Interviewer: The target is ribosomal RNA small subunit methyltransferase G from a Gammaproteobacteria bacterium.

Target sequence: MSPESEATLMRHAGLLQHWNRRLNLTAITDPAGVVVQHLLDSLAIAPWVRGGRVLDIGSGGGFPGIPLAIALPQVQFTLLDSRGKRVEFLRHAAATLGFGNVAVVKARVEDYRPDEKFDTLVCRAFASLEEILTLTAHLQEPGTRLLAMKGRSAPDEVRALPARGHRDITVDPVVVPFLDAERHVVRVRFD

Starting minibinder sequence: MDVDRVLSLFNALLKYLQKFATTPKERKEVKKIAEILLEFLKKYFPGYEFEIIFENGKWRIEKIK

Predicted structure:
Amino acid sequence: MSPESEATLMRHAGLLQHWNRRLNLTAITDPAGVVVQHLLDSLAIAPWVRGGRVLDIGSGGGFPGIPLAIALPQVQFTLLDSRGKRVEFLRHAAATLGFGNVAVVKARVEDYRPDEKFDTLVCRAFASLEEILTLTAHLQEPGTRLLAMKGRSAPDEVRALPARGHRDITVDPVVVPFLDAERHVVRVRFD
Amino acid sequence: MDVDRVLSLFNALLKYLQKFATTPKERKEVKKIAEILLEFLKKYFPGYEFEIIFENGKWRIEKIK
């Protein structure tokens, strides 16, 4: 690897750590451990990403979108967030790191009207699965896949969903090596 | 997912953390993080072999096959 590529990667790692501190997203007291945990959580869902265009809904500090964009450079990522401070960080990170495959959009997801279909919608689930499905209804085109990262509540949330045609829902466990908490990916396909 | 790109990301993270690891406690934490990253690589890239390398006082991970 060239010295220039190594320098860029080191700046990225620094931005990830600064991002986590600035946004105060967790009760974890070890900043390096928090960055590693967010990074590994994000990368763990990479096997489920499909197609060439991905929307990261409520990207916040860029999780899972930024780690996925780094790991999947052939895939185009749009990082969506409605909060100005978070969008400012995302635009700074994208410009500083020189991503060829990342775009940043400031909008509420329910108001976002993209010109082109997304193949995969991703989000970390602070909202219920039902709320996420409601807010993204206009993005749910045939062939689109939604990936929601959830904890232990995922099977119960799926069982609680109203029966609806034109979608196929699965829950898969995701193992993050050092994380004791249960992780699941909820995968929804829209036909 | 490209194993070489993930490995480069992990080594960039280790380089960054080691710039600020000035105490024995902090250096021990970097070693623990290197071990966590190694376990992730083994889990998600089982067709490859990886080793943690300690060279010039710094940790990095190599793909050896």
């Amino acid at each position: 690897m060239s010295p220039e590529s190594e320098a860029t990667l080191m700046r990225h790692a620094g931005l990830l750590q600064h991002w986590n501190r600035r946004l105060n997203l967790t009760a974890i007291t070890d900043p390096a451990g928090v960055v590693v945990q967010h990074l590994l959580d994000s990368l763990a869902i990479a096997p489920w990403v499909r197609g060439g265009r991905v929307l990261d809904i409520g990207s916040g500090g860029g999780f899972p979108g930024i780690p996925l964009a780094i790991a999947l450079p052939q895939v185009q990522f749009t990082l969506l967030d409605s909060r100005g401070k978070r969008v400012e960080f995302l635009r700074h990170a994208a410009a500083t790191l020189g991503f060829g495959n990342v775009a940043v959009v400031k909008a509420r997801v329910e108001d976002y009207r993209p010109d082109e279909k997304f193949d995969t919608l991703v989000c970390r689930a602070f909202a219920s699965l039902e709320e996420i499905l409601t807010l993204t209804a206009h993005l749910q085109e045939p062939g689109t896949r939604l990936l929601a990262m959830k904890g232990r509540s995922a099977p119960d949330e799926v069982r609680a969903l109203p029966a609806r045609g034109h979608r196929d829902i699965t829950v898969d466990p995701v193992v993050v090596p050092f994380l004791d908490a249960e992780r699941h990916v909820v995968r929804v396909r829209f036909d | 997912m490209d194993v070489d790109r993930v490995l480069s990301l992990f080594n960039a993270l280790l380089k960054y953390l080691q710039k600020f690891a000035t105490t024995p406690k902090e250096r021990k934490e970097v070693k623990k993080i290197a071990e966590i990253l190694l376990e992730f690589l083994k889990k998600y890239f089982p067709g490859y072999e990886f080793e943690i390398i300690f060279e010039n006082g710094k940790w990095r991970i190599e793909k050896i096959k």

Designer: All structures and binding effects here are inferred by computation, not observed in experiments.

Interviewer: Does I33P weaken the interaction between the binder and the target?

Designer: Yes, it is predicted to weaken it. Binder I33, in the second helix, rests against target A32 and V36, and with proline there is no reliable placement for the binder. Proline lacks the backbone NH that a helix uses for hydrogen bonding, so it probably distorts this segment.

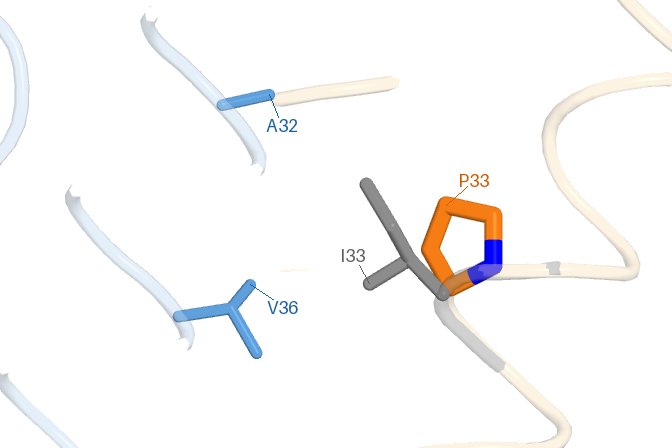
I33P laid onto the earlier pose beside target A32 and V36, with the old side chain gray, the new one orange and target residues blue. Only one of the repeated predictions is pictured each time, with dashes for its possible hydrogen bonds; the discussion ignores those that don't recur across predictions.

Interviewer: True or false: compared with the starting design, L9V changes binding very little.

Designer: True, according to the prediction. Binder L9, in the first helix, touches target L39. Valine keeps that contact and also meets the target's own L9. The smaller hydrophobic side chain seems adequate in this pose but brings no advantage, so the starting design remains the incumbent.

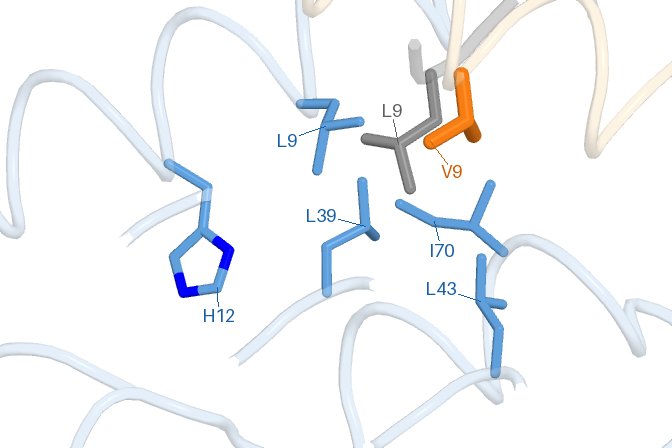
L9V among target L9, H12, L39, L43 and I70.

Interviewer: Is the F10Y variant an improvement over the incumbent?

Designer: No, it's a predicted step backward. Binder F10, in the first helix, lies against target L39, L40 and L43, while the variant's position is uncertain. Tyrosine adds a hydroxyl, which may be costly to bury among leucine side chains that cannot hydrogen bond with it.

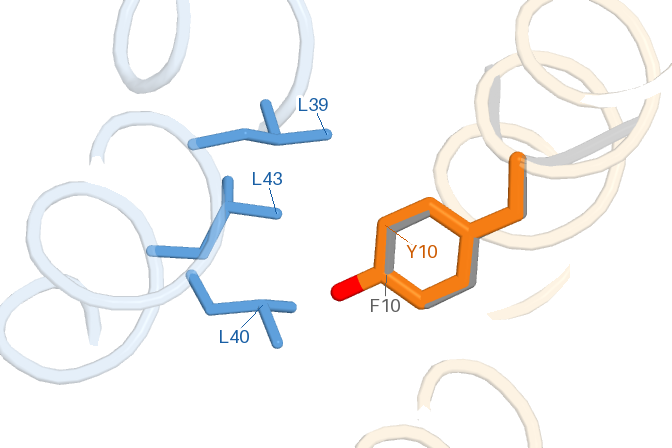
F10Y laid onto the earlier pose, with target L39, L40 and L43.

Interviewer: How does R5N alter the way the binder recognises the target?

Designer: Predicted recognition improves greatly, and this variant becomes the incumbent. Binder R5, in the first helix, hydrogen bonds to the backbone of target I70 and leans on P73. Asparagine keeps the bond and packs against I70 itself.

The pose also shifts. Binder D2 gains a backbone-to-backbone hydrogen bond with target A71 and a contact with P73, and binder V6 reaches target A71, while binder Y16 leaves target G14. The shorter side chain may let the binder's N-terminal end settle closer.

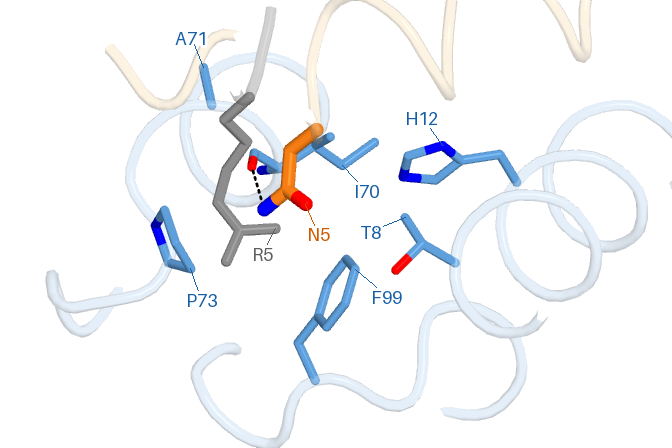
R5N with nearby target residues, including I70, A71 and P73.

Interviewer: What is the expected outcome of L9I relative to this new incumbent?

Designer: Binding is likely to be much impaired. In the incumbent, binder L9 touches target H12 and I70 and makes a backbone hydrogen bond to H12. Isoleucine contacts target L9, L39, I70 and A71 but loses H12. The pose shifts, separating binder D2 from target P73 and binder Y16 from target L16, and binder S8 loses its hydrogen bond to the backbone of target L9.

Branching near the backbone may fit poorly in the pose that came with R5N. Valine branches there too, but it was tolerated before that shift.

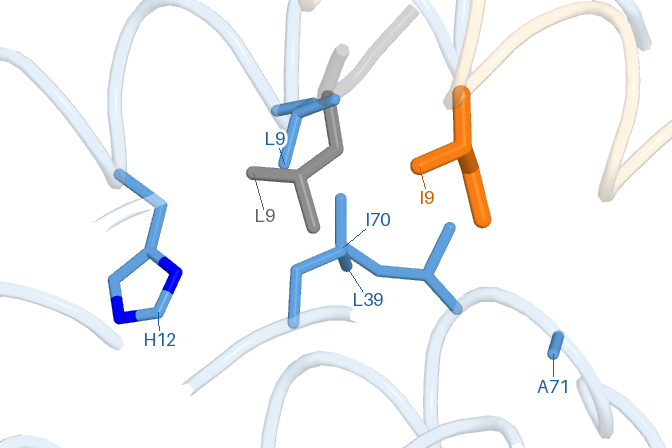
L9I among target L9, H12, L39, I70 and A71.

Interviewer: Is binding enhanced by the D2L variant?

Designer: No, computed binding is sharply diminished. Binder D2 sits in the N-terminal loop. Leucine there touches target A46 and A71 but gives up the backbone bond to A71 and the contact with P73. Binder M1 also loses target A46 and A71, and binder N5 moves its hydrogen bond from target I70 to A71. Leucine appears to take methionine's place and disturb the surrounding bonds.

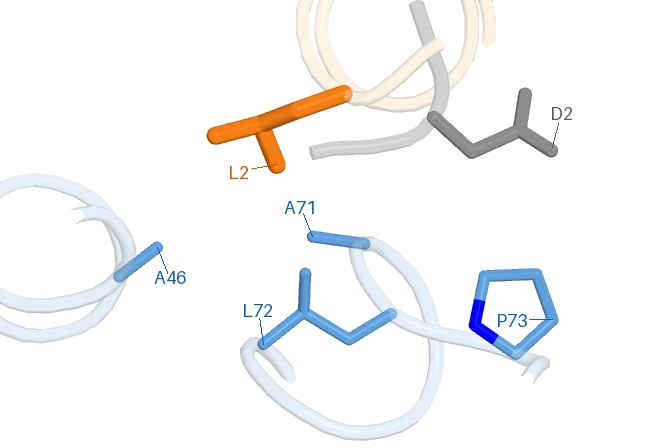
D2L beside target A46, A71, L72 and P73.

Interviewer: Does D2G weaken the interaction?

Designer: Yes, the modelled interaction is far weaker. Glycine only grazes target A71, with neither aspartate's backbone bond nor its contact with target P73. Glycine has the atoms to make that bond, so the loss suggests that aspartate helps hold the loop in a suitable shape.

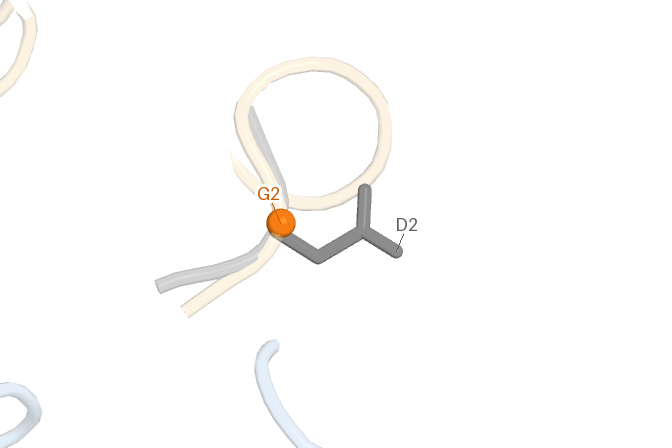
D2G, with the old binder laid onto the new pose and no target residues drawn.

Interviewer: True or false: L37I makes little difference to binding.

Designer: False; predicted binding deteriorates badly. Binder L37, in the second helix, meets target L40, and the isoleucine variant cannot be placed with confidence. The two side chains are equal in size and similarly hydrophobic, so shape is the likely cause: isoleucine carries its branch closer to the helix.

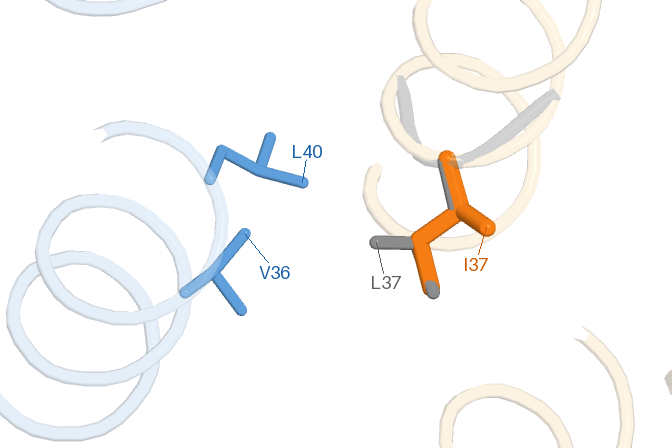
L37I laid onto the earlier pose, with target V36 and L40.

Interviewer: Is A12I an improvement over the incumbent?

Designer: No, it's computed to be a step backward. Binder A12, in the first helix, touches target H12. Isoleucine also reaches target L9, A13 and L16, and binder M1 gains target L43, but binder S8 loses its bond to the backbone of target L9. The added bulk may crowd the helices, so more contact need not mean a better fit.

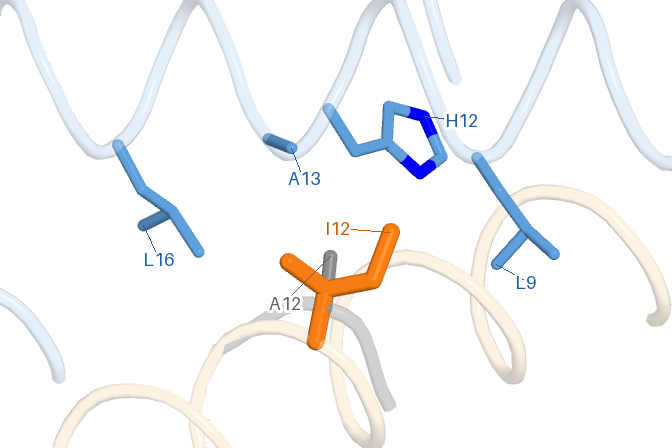
A12I facing target L9, H12, A13 and L16.

Interviewer: How does F40I alter recognition of the target?

Designer: Recognition is predicted to worsen severely. Binder F40, in the second helix, covers target L40, L43 and A44. With isoleucine, no dependable pose emerges. A shorter, branched side chain probably cannot span this hydrophobic patch as the flat ring does.

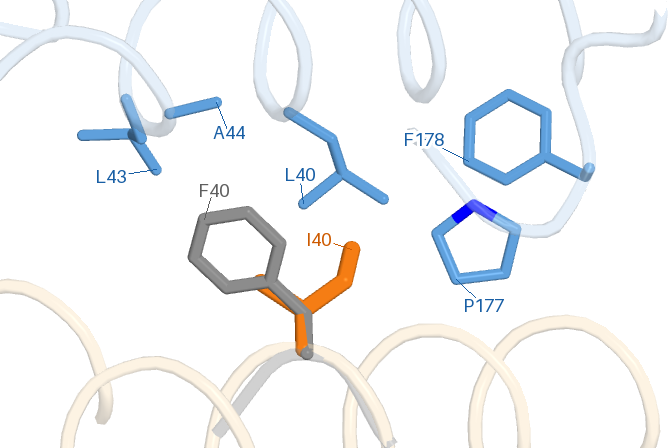
F40I laid onto the earlier pose, with target L40, L43, A44, P177 and F178.

Interviewer: Give me the expected outcome of F40L.

Designer: It is likely to bind far less well than the incumbent. Again the binder's placement is unresolved, so I cannot say whether leucine reaches target L40, L43 or A44. Leucine suits helices and branches farther out, which suggests that isoleucine's branching is not the whole problem and that hydrophobicity alone is insufficient.

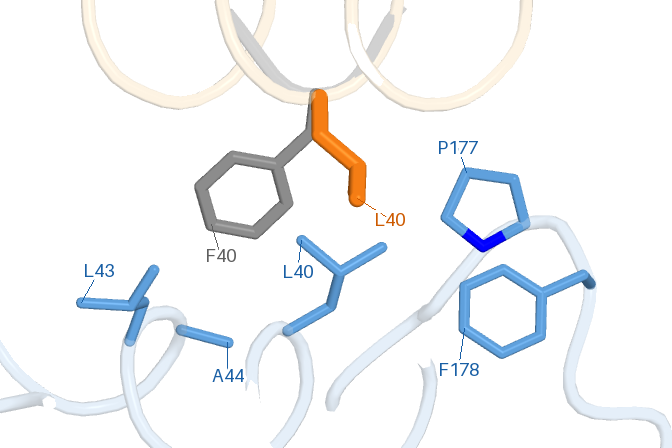
F40L laid onto the earlier pose, near target L40, L43, A44, P177 and F178.

Interviewer: Does the F40W variant enhance binding?

Designer: No, predicted binding is greatly diminished. Phenylalanine's fit against target L40, L43 and A44 gives way to an uncertain pose. Tryptophan is aromatic too, but its double ring may be too large. Together with the smaller replacements, it points to a narrow preference for size and shape.

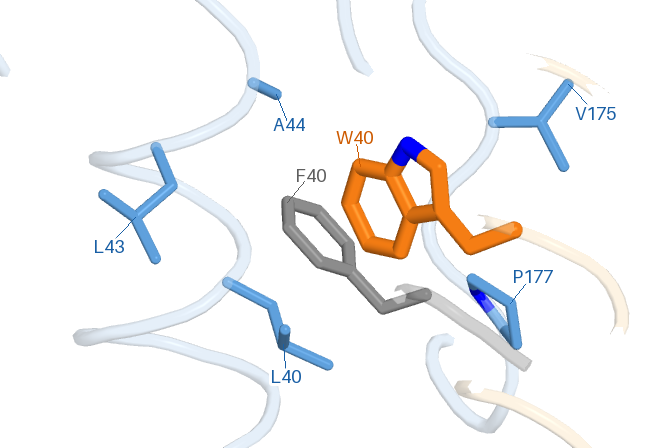
F40W with target L40, L43, A44, V175 and P177.

Interviewer: Does L9E weaken the interaction?

Designer: Yes, the expected weakening is large. Binder L9 lies against target H12 and I70, whereas glutamate yields no trustworthy arrangement. It probably fails to reproduce leucine's fit, and its charge would have to shed water in largely hydrophobic surroundings.

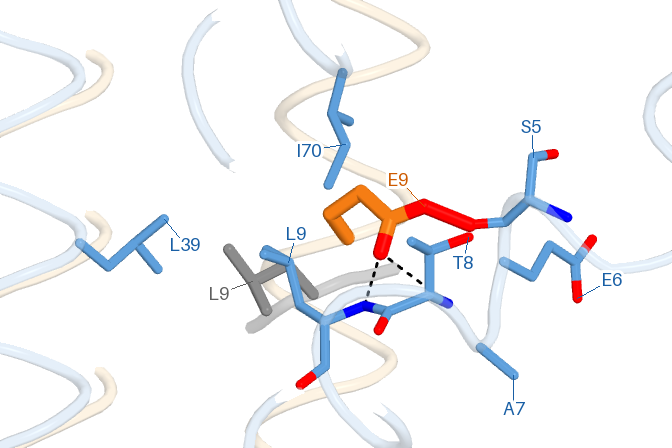
L9E with target residues including S5, T8, L9, L39 and I70.

Interviewer: True or false: compared with the incumbent, I36A changes binding very little.

Designer: False; predicted binding improves, and I36A joins R5N in the incumbent. Binder I36, in the second helix, touches target F178. Alanine touches both P177 and F178, and binder I33 now reaches F178 too. The small, helix-favoring residue may let this target loop come closer. Binder S8 loses its bond to the backbone of target L9, so that loss alone is unlikely to explain the results for L9I and A12I.

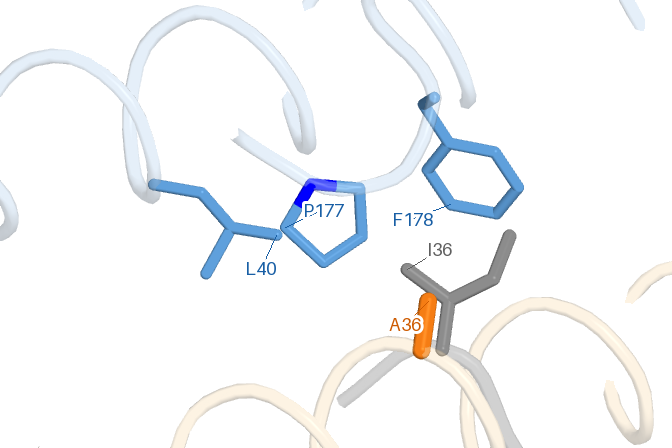
I36A beside target L40, P177 and F178.

Interviewer: Is the L9Y variant an improvement over that design?

Designer: No, it's a large step backward in the prediction. Binder L9 now contacts target H12, L39 and I70. Tyrosine touches target L9, L39, P67 and I70 and hydrogen bonds to H12, replacing leucine's backbone bond to it. Binder A12 loses target H12, and binder Y16 loses target L16 and its hydrogen bond to N20. New contacts form with target M1, M10 and A13, but the larger ring seems to push the first helix out of its favored position.

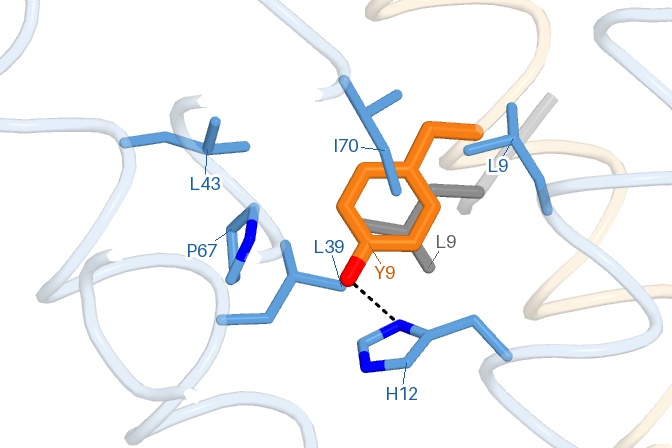
L9Y among target L9, H12, L39, L43, P67 and I70.

Interviewer: How does F40H change recognition?

Designer: Modelled recognition becomes much worse. Where phenylalanine covers target L40, L43 and A44, histidine leaves the binder without a convincing pose. Its ring is flat but smaller and polar, presumably a poor match for these nonpolar side chains.

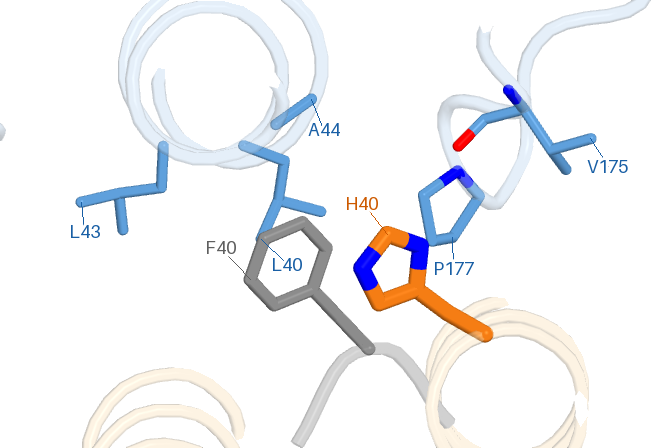
F40H with target L40, L43, A44, V175 and P177.

Interviewer: What outcome do you expect for E26D?

Designer: Binding is likely impaired relative to the incumbent. Binder E26, in the second helix, touches target I28, and so does aspartate, so the contacts don't explain the result. Aspartate keeps the charge but is shorter and less favorable in helices, which might contribute.

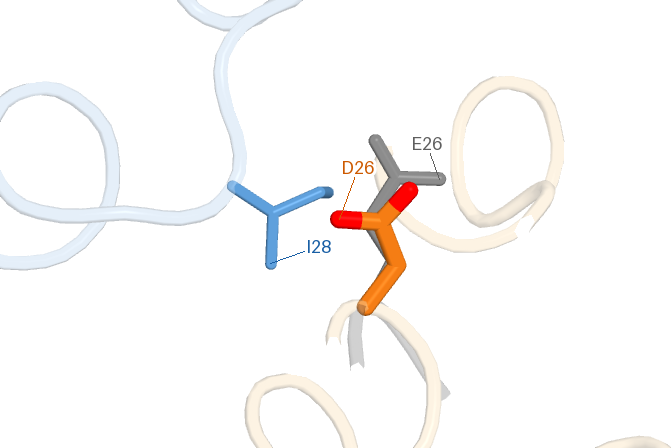
E26D beside target I28.

Interviewer: Which design comes out best overall?

Designer: The one carrying R5N and I36A. It is predicted to bind far better than the starting design, and its interface is modelled with confidence.

Final sequence: MDVDNVLSLFNALLKYLQKFATTPKERKEVKKIAEALLEFLKKYFPGYEFEIIFENGKWRIEKIK

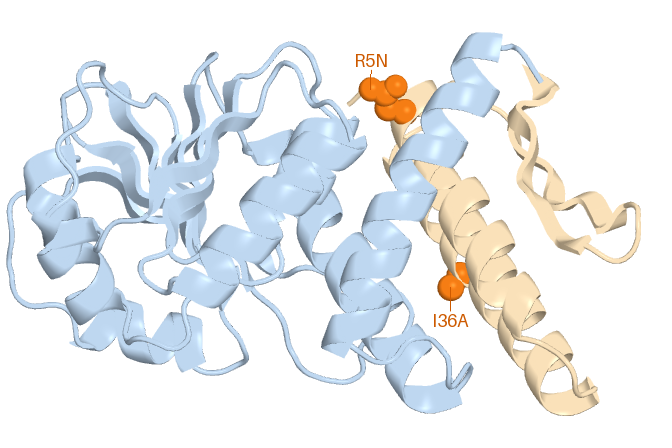
The whole final complex, with the target pale blue, the binder pale orange and the side chains from R5N and I36A as orange spheres.

Interviewer: What does this target want from a binder?

Designer: The predictions favor a closely fitted hydrophobic core. Binder F10, L37 and F40 gather around target L40, with both rings reaching L43. Phenylalanine is preferred at binder position 40 over every replacement tried, and leucine at 37 over isoleucine. In the final pose, leucine also suits binder position 9, against target H12, L39 and I70.

Beside that core, they favor small residues: alanine at binder position 12, facing target H12, and at 36, facing target P177 and F178, with binder I33 packing alongside. At the N-terminal end, they favor the short polar residues D2 and N5, which hydrogen bond to the target backbone at A71 and I70, D2 through its own backbone. Binder Y16 and K43 add hydrogen bonds to target N20 and V175, though no variant tests them.

They argue against proline at binder position 33, aspartate at 26, leucine or glycine at 2, extra bulk at 12, and polar or charged groups in the core. Even a swap as mild as leucine to isoleucine can carry a large predicted cost.